Researcher: The target is the negative regulator GrlR from Acinetobacter: MKDGIFYVVFRNSGHGFGEGTVVINNNKINGGDPNHTYSGHIEDNLVKLTVHKHRKSALSIFDQESNYRINLTFQESGFGFSLKGHVEDNQNITIEADAKFIGELAI

The starting binder is a nanobody, numbered sequentially along its chain: QVQLVESGGGLAKPGGSLRLSCVATGTDIFVSTLGWYRQAPGKDRELVAEINILGDTKYADSVKGRFTISRDDAKNAVYLQMSDLKSEDTAVYYCNILRTRGGYGGSYIYDYWGQGTRVTVSS

Here is the predicted structure of the unmutated complex.
């Protein structure tokens, strides 16, 4: 995958979709949205991504922390990369994503 | 508010060409999946062509090789180039924008439609 800053749209069946921003640098991927961080690495054509909920409710006495591990394959497509795969612990939960290039990294 | 303004419809002869345009205001198409749908009298609305944020396209089998969808993010516009028109292409054509908003797992999908532009193909 090309290094850079990407706009990402996530898609899955029966659930709301998500959007976020990621940075890809030297086979590492890092990003987030207001409630989650995305972190992982790229091995050949495989992305191993962790989605971590980084916000705790200030109105709740219970911590609600969850990590989702997602394995995605990718291919170059148009202005970026098309990704598809599954939640690691549940092959029935498919995840797709589109990562559109939006900028170069600072050097 | 979001507005979609379609243009370029009209009367064409079999084998002819038309170019449909759809210009959006109130939302950036840069981050959206765009589509053209059509509805013939007495029939359900059907997908004609779709283009995602990466520029990847999908076409109905009935229009493959004859129609081309494209996007111009700088002009906030989506186009449908229609070639080798046939009488069965007669319909009202609608522009569609699908916008995902919000973070992972907590997002909403917004679905916007134009008013339609009529295409009539007859001898």
């Amino acid at each position: 995958m090309k290094d850079g800053i990407f706009y990402v749209v996530f898609r899955n069946s029966g659930h709301g979709f998500g959007e976020g921003t990621v940075v890809i640098n030297n086979n590492k991927i890092n990003g987030g949205d207001p409630n989650h961080t995305y972190s992982g690495h790229i091995e050949d054509n495989l992305v191993k991504l962790t989605v971590h909920k980084h916000r705790k409710s200030a109105l709740s006495i219970f911590d609600q922390e969850s990590n989702y591990r997602i394995n995605l394959t990718f291919q170059e497509s148009g202005f970026g990369f098309s990704l598809k795969g599954h939640v690691e612990d549940n092959q029935n939960i498919t995840i797709e994503a589109d990562a559109k290039f939006i900028g170069e990294l600072a050097i | 508010q979001v507005q979609l303004v379609e243009s370029g419809g009209g009367l064409a002869k079999p084998g002819g060409s038309l170019r449909l345009s759809c210009v959006a205001t109130g939302t950036d198409i840069f981050v959206s999946t765009l589509g053209w749908y059509r509805q013939a009298p007495g029939k359900d609305r059907e997908l004609v062509a779709e283009i995602n944020i990466l520029g990847d396209t999908k076409y109905a089998d009935s229009v493959k090789g004859r129609f081309t969808i494209s996007r111009d993010d700088a002009k906030n516009a989506v186009y449908l180039q229609m070639s080798d028109l046939k009488s069965e292409d007669t319909a009202v054509y609608y522009c569609n924008i699908l916008r995902t908003r919000g973070g992972y797992g907590g997002s909403y999908i917004y679905d916007y439609w134009g008013q339609g532009t009529r295409v009539t193909v007859s001898s």

Modeller: Every structure and every change in binding here is a prediction, with nothing measured.

Researcher: The first trial makes Phe30Ile and Val31Trp in the binder's CDR1, with Gly102Tyr and Tyr104Ile in CDR3. Does that help or harm predicted binding?

Modeller: It harms it, and the variant has no reliable pose. In the parent, the starting design, Phe30 rests on target Lys100 and Ile102, and Val31 on target Tyr7. Binder Gly102 pairs backbones with target Glu19, while Tyr104 nestles among target Phe10, Val51 and Ile70. Losing aromatic rings or adding bulk could each spoil the fit.

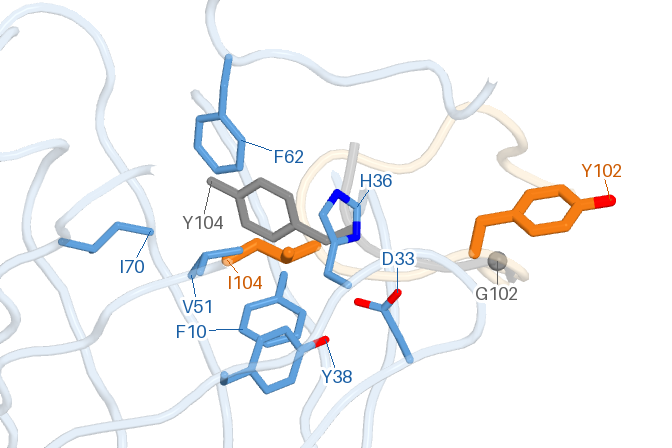
Tyr104Ile and Gly102Tyr near target Phe10, Asp33, Val51 and Ile70, with old side chains gray, new ones orange and target residues blue. Dashes in these pictures mark polar contacts in a single prediction; the discussion ignores those that don't recur across predictions.

Researcher: Gly55Leu in CDR2, with Arg99Tyr and Gly102His in CDR3: keep or toss?

Modeller: Toss; predicted binding worsens, and the placement is uncertain. Binder Gly55 only grazes target Phe79, but Arg99 forms a salt bridge with target Glu19, which tyrosine cannot do. Histidine might also disturb the backbone pairing of binder Gly102 with that glutamate. The effects can't be separated.

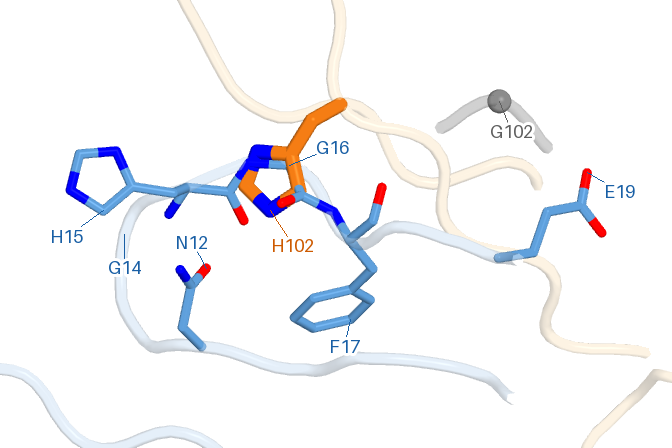
Gly102His, laid onto the parent's pose, near target His15, Phe17 and Glu19.

Researcher: Gain, loss or no change from Leu54Arg, Asp56Glu, Gly103Arg and Gly105Ala?

Modeller: A predicted loss, without a dependable pose. In CDR2, Leu54 lies across target Ser77, Gly80, Ser82, Asp98 and Lys100 and pairs backbones with Phe79, while binder Asp56 hydrogen-bonds to target Ser77. A long, charged arginine may suit that close packing poorly. The CDR3 glycines only brush the target around Phe17, though they may give the loop needed flexibility.

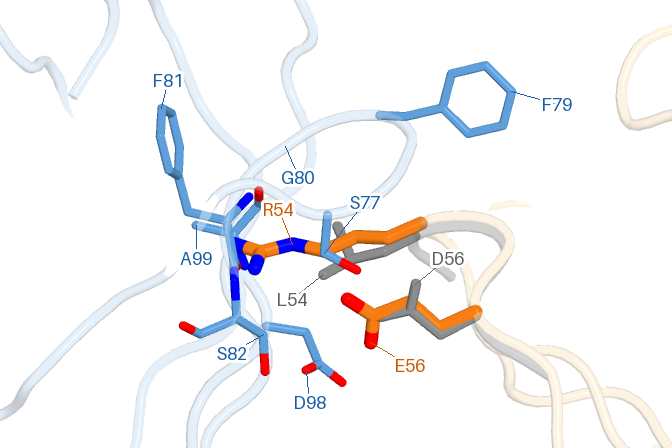
Leu54Arg and Asp56Glu, laid onto the parent's pose, near target Ser77, Phe79, Ser82 and Asp98.

Researcher: With Asp56His, Gly103Tyr and Gly105Ile, would the binder hold the target more firmly?

Modeller: No, less firmly by prediction, and its position is unresolved. Binder Asp56's hydrogen bond to target Ser77 is at risk, and large side chains replace glycines that skim target Phe17 and, for Gly103, Glu19 and Asp33. Light contact need not mean spare room.

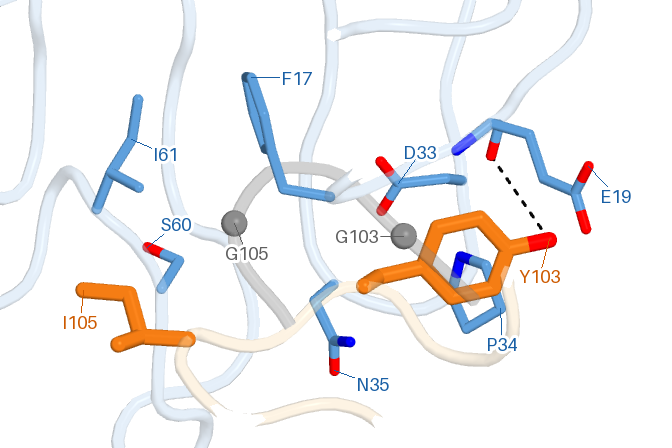
Gly103Tyr and Gly105Ile near target Phe17, Glu19, Asp33 and Asn35.

Researcher: Label the variant with Val31Thr, Gly103Ser and Ser107Gly as gain, loss or neutral.

Modeller: A predicted gain, and it becomes the parent. Binder Thr31 touches target Tyr7 as valine did. Where glycine made little contact, Ser103 hydrogen-bonds to target Asp33 and Asn35, polar partners well suited to a small hydroxyl. Binder Ser107 leaned on target Phe17 and bonded to the backbone there and at Gly18; the new glycine pairs its own backbone with Phe17. Binder Arg99 loses its salt bridge to target Glu19, so that appears dispensable. Ser103 is a plausible contributor, but no substitution is isolated.

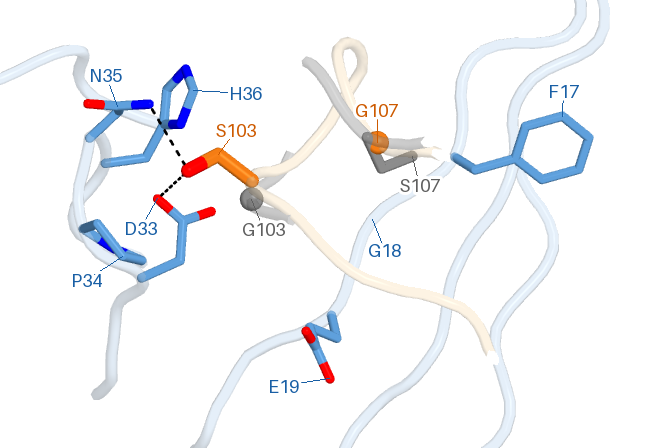
Gly103Ser and Ser107Gly near target Phe17, Gly18, Asp33 and Asn35.

Researcher: Tell me plainly whether Leu54Lys, Gly55Leu and Thr100Arg help or harm.

Modeller: They harm predicted binding greatly, leaving no trustworthy pose. Binder Thr100, in CDR3, sits against target Val9, Phe17 and Gly18, a largely nonpolar patch that may reject arginine. Lysine at binder position 54 would bring positive charge near target Lys100, and Leu55 adds bulk by target Phe79. Any of these could be responsible.

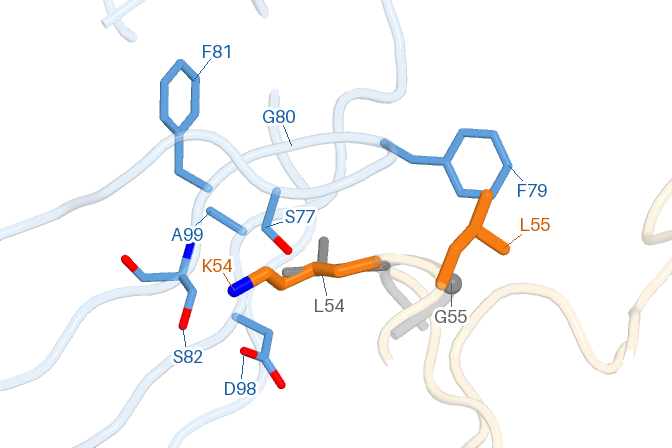
Leu54Lys and Gly55Leu, laid onto the parent's pose, near target Ser77, Phe79, Ser82 and Asp98.

Researcher: Leu54His alone: keep or toss?

Modeller: Toss; computed binding is far worse, and the binder can't be placed with confidence. This time the loss belongs to one position. Leucine's branched, nonpolar side chain fits over target Gly80 and Ser82, beside Asp98 and Lys100. A flat, polar ring probably fills that space badly and may upset the backbone bond to target Phe79.

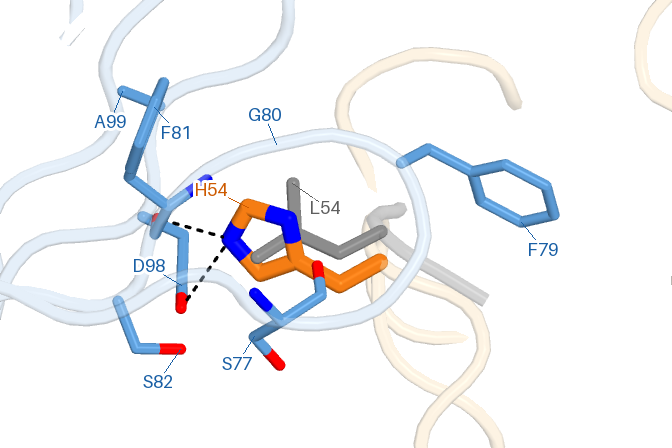
Leu54His near target Phe79, Gly80, Ser82 and Asp98.

Researcher: Gain, loss or no change from Thr31Asn?

Modeller: Essentially no predicted change, so the parent stays. Asparagine rests on target Tyr7 as threonine does, and binder Phe30 now reaches that ring too. Valine, threonine and asparagine all make this contact, suggesting that the position tolerates modest side chains of either polarity.

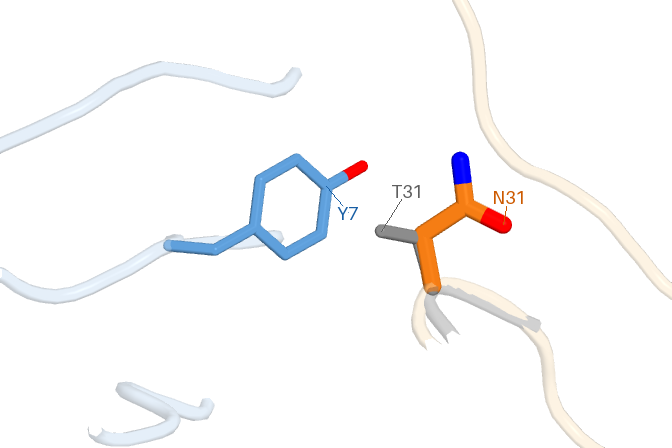
Thr31Asn beside target Tyr7.

Researcher: Would Leu54Tyr, Ser103Ala and Tyr104Phe give a firmer hold?

Modeller: No, a much weaker one is predicted, with no settled pose. Another ring replaces binder Leu54, and alanine cannot make Ser103's side-chain hydrogen bonds to target Asp33 and Asn35. Phenylalanine keeps the ring that Tyr104 sets among target Phe10, His36, Val51, Ile70 and Ile95, dropping only the hydroxyl. Position 54 is suspect after the histidine result, but this trial can't apportion the loss.

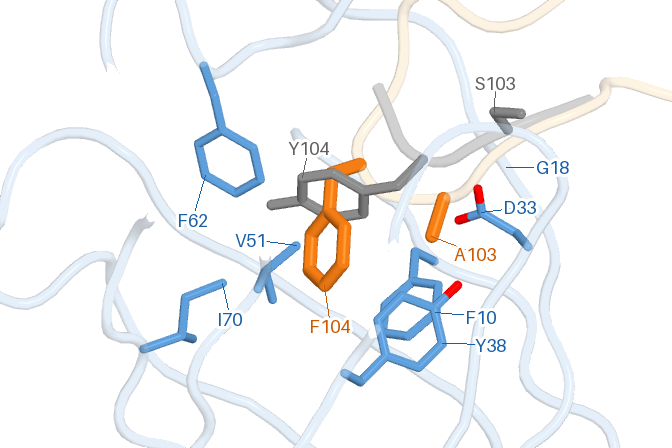
Tyr104Phe and Ser103Ala near target Phe10, Asp33, Val51 and Ile70.

Researcher: How would you label Tyr104Glu: gain, loss or neutral?

Modeller: A large predicted loss, with the docking uncertain. Binder Tyr104 occupies a mostly hydrophobic pocket lined by target Phe10, Val51, Ile70 and Ile95, and its backbone bonds to target Asp33. Glutamate likely fails because it gives up the ring's packing and puts negative charge in greasy surroundings, close to an aspartate.

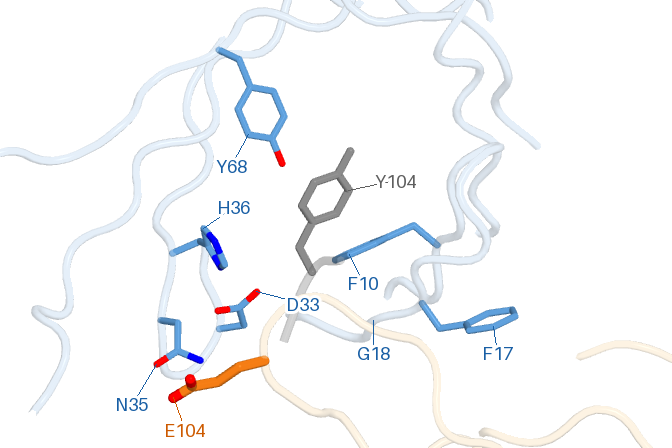
Tyr104Glu, laid onto the parent's pose, near target Phe10, Phe17, Asp33 and His36.

Researcher: Do Ser103Glu, Gly105Ser, Gly107Ser and Ile109Ala, all in CDR3, help or harm?

Modeller: They do severe harm in the prediction, and no convincing pose emerges. Glutamate could be repelled by target Asp33, to which binder Ser103 bonds. Binder Gly105 and Gly107 both bond to the backbone of target Phe17, and Ile109 lies against that residue, so serines might reshape the loop while alanine removes packing. Their individual shares are unknown.

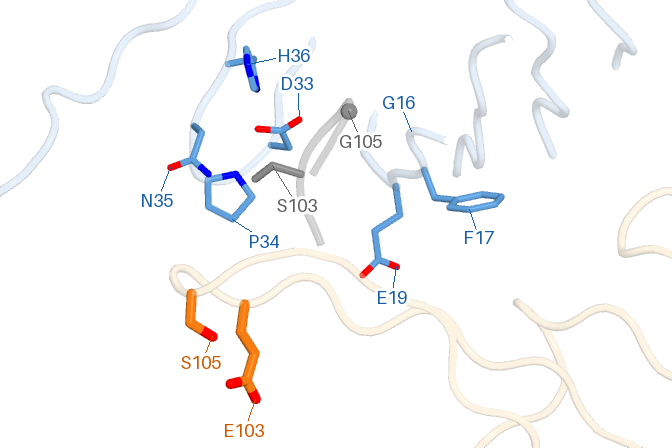
Ser103Glu and Gly105Ser, laid onto the parent's pose, near target Phe17, Glu19, Asp33 and Asn35.

Researcher: Keep or toss Gly107Arg?

Modeller: Toss; predicted binding falls sharply, and the pose is unreliable. Binder Gly107 approaches closely enough to pair backbones with target Phe17. Serine fitted here in the starting design, so glycine isn't strictly required, but arginine is probably too large for that approach.

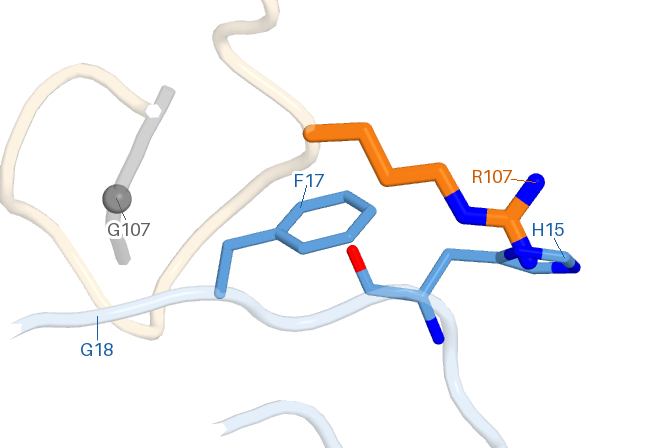
Gly107Arg, laid onto the parent's pose, near target His15, Phe17 and Gly18.

Researcher: Gain, loss or no change from Ile53Trp, Leu54Glu and Gly105Ala?

Modeller: A heavy predicted loss, with no clear binding position. Binder Ile53, in CDR2, fits against target Tyr7, Val9, Asp98 and Lys100, where tryptophan may be too big. Glutamate replaces binder Leu54 with a charge like that of nearby target Asp98, and alanine could hinder Gly105's backbone bond to target Phe17. Each explanation remains tentative.

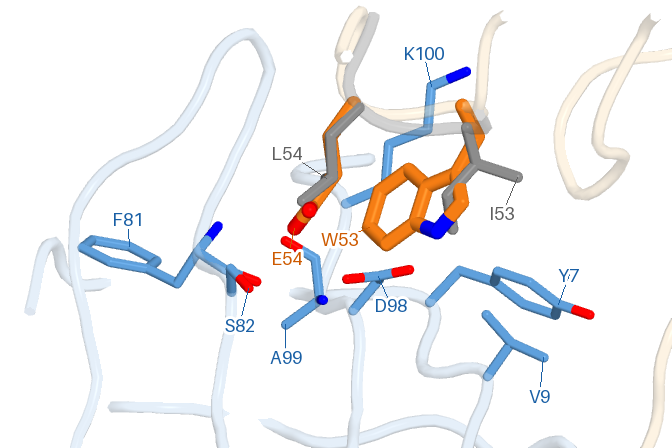
Ile53Trp and Leu54Glu, laid onto the parent's pose, near target Tyr7, Val9, Asp98 and Lys100.

Researcher: With Arg101Ser, Gly102Glu, Gly107Arg and Tyr108Gly, would the binder grip more firmly?

Modeller: No, far less firmly by prediction, and the pose is in doubt. Binder Arg101 and Tyr108 make only glancing contact, with target Glu19 and Phe17 respectively. Glutamate at binder position 102 would put an acid beside target Glu19. However, Gly107Arg causes a large loss by itself, so this says little about the others.

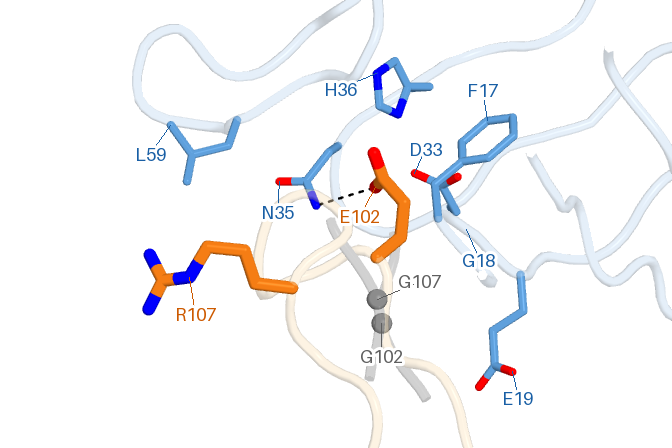
Gly102Glu and Gly107Arg near target Phe17, Gly18, Glu19 and Asp33.

Researcher: Label Thr100Val as gain, loss or neutral.

Modeller: A predicted gain, and it is carried forward. Valine has nearly threonine's shape, with a methyl in place of the hydroxyl, and meets the same target residues, Val9, Phe17 and Gly18. That nonpolar patch probably prefers the more hydrophobic side chain. Further along the loop, binder Tyr104 gains packing and a hydrogen bond with target His15, and binder Gly105 pairs backbones with that histidine.

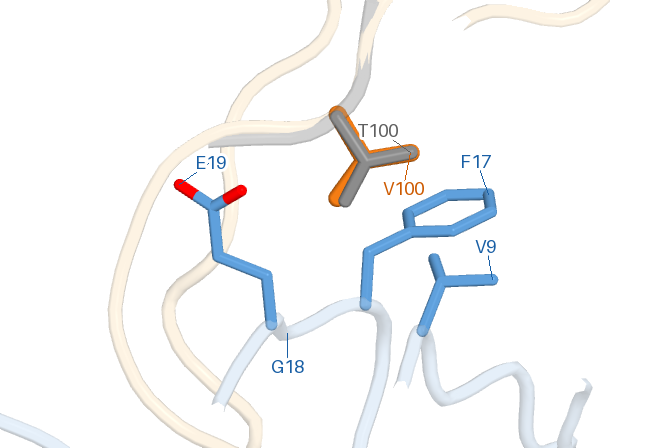
Thr100Val near target Val9, Phe17, Gly18 and Glu19.

Researcher: Do Ile29Val, Tyr104Phe, Gly106Ser and Tyr108Lys help or harm?

Modeller: They help predicted binding, giving a new parent. Binder Phe104 stays among target Phe10, His36, Val51 and Ile70 and keeps its backbone bond to Asp33, trading the His15 contacts for packing on Phe17. The hydroxyl thus seems unnecessary, and the earlier loss involving Tyr104Phe more likely came from its companions. Binder Ser106 retains glycine's backbone bond to target Phe17, while positions 29 and 108 make no lasting contact before or after. Binder Val100 and Ile109 shift from target Phe17 to Gly16 and His15 respectively, and Gly105 loses its bond to that histidine. The contacts don't reveal which substitution brings the gain.

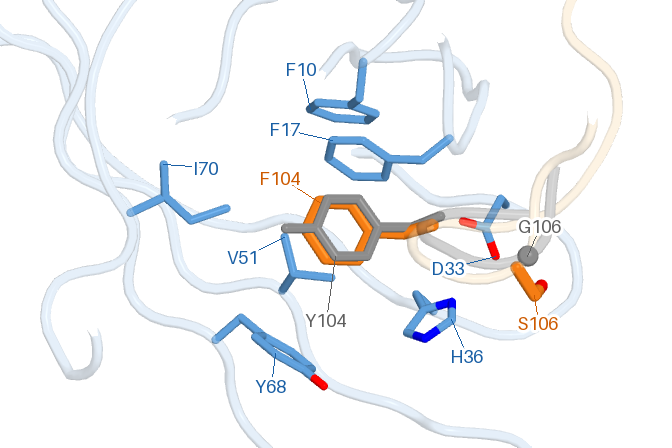
Tyr104Phe and Gly106Ser near target Phe10, Phe17, His36, Val51 and Ile70.

Researcher: Ile53Phe, Val100Thr, Gly107Ser and Ile109Val: keep or toss?

Modeller: Toss; predicted binding is far worse. Binder Phe53 keeps isoleucine's contacts and adds target Val9, and Ser107 bonds to the target backbone from Gly16 to Gly18. But binder Thr100 loses target Val9, and Val109 loses target His15. Binder Phe30 and Ser106 also give up backbone bonds, to target Lys100 and Phe17 respectively. Reversing the favorable Thr100Val probably contributes, though this mixture of new and lost contacts doesn't explain so large a drop.

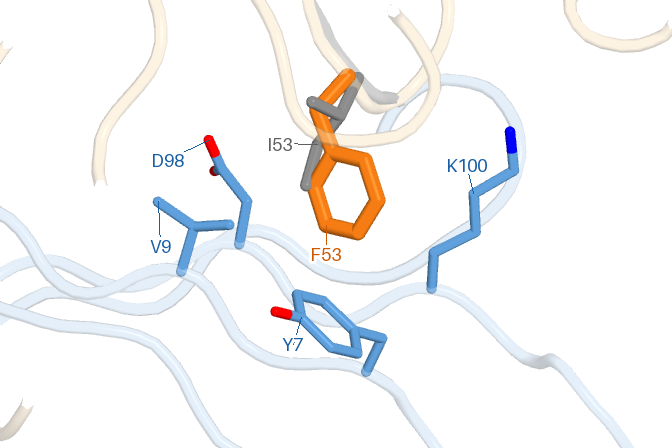
Ile53Phe near target Tyr7, Val9, Asp98 and Lys100.

Researcher: Which design comes out best overall?

Modeller: The parent carrying Ile29Val, Val31Thr, Thr100Val, Gly103Ser, Tyr104Phe, Gly106Ser, Ser107Gly and Tyr108Lys. It is predicted to bind far better than the start, with moderate confidence in its interface. Its sequence is: QVQLVESGGGLAKPGGSLRLSCVATGTDVFTSTLGWYRQAPGKDRELVAEINILGDTKYADSVKGRFTISRDDAKNAVYLQMSDLKSEDTAVYYCNILRVRGSFGSGKIYDYWGQGTRVTVSS

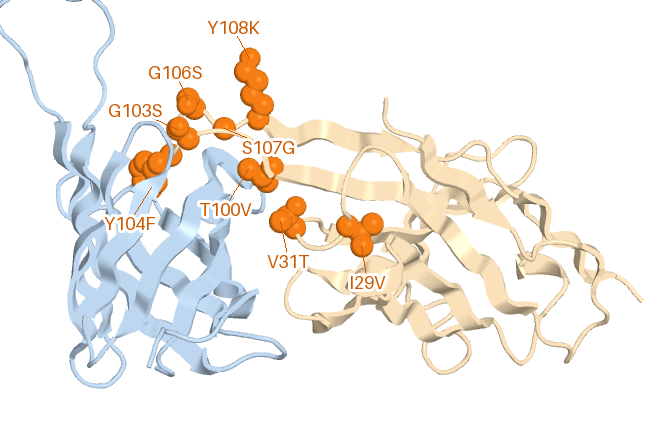
The whole final complex, with the target pale blue, the binder pale orange and side chains that differ from the start as orange spheres.

Researcher: So what does this target want from a binder?

Modeller: The predictions favor an aromatic ring at binder position 104, in the pocket of target Phe10, Val51 and Ile70, and leucine at 54, over target Gly80 and Ser82. They prefer valine to threonine at binder position 100, against target Val9. With less direct evidence, they favor serine at 103 for target Asp33 and Asn35, and small residues at 102 and 105 to 107, where the binder's backbone pairs with target Glu19 and Phe17. Binder Phe30, Ile53 and Asp73 hold target Lys100 through packing and a salt bridge, and binder Ile109 covers target His15 and Gly16, though none is tested alone. Binder position 31 appears tolerant of modest side chains.

The clearest things to avoid in the binder are histidine at 54, glutamate at 104 and arginine at 107. More broadly, every variant that replaces Leu54, or puts a bulky or charged side chain on a CDR3 glycine, is predicted to bind worse, although most of those carry other substitutions too.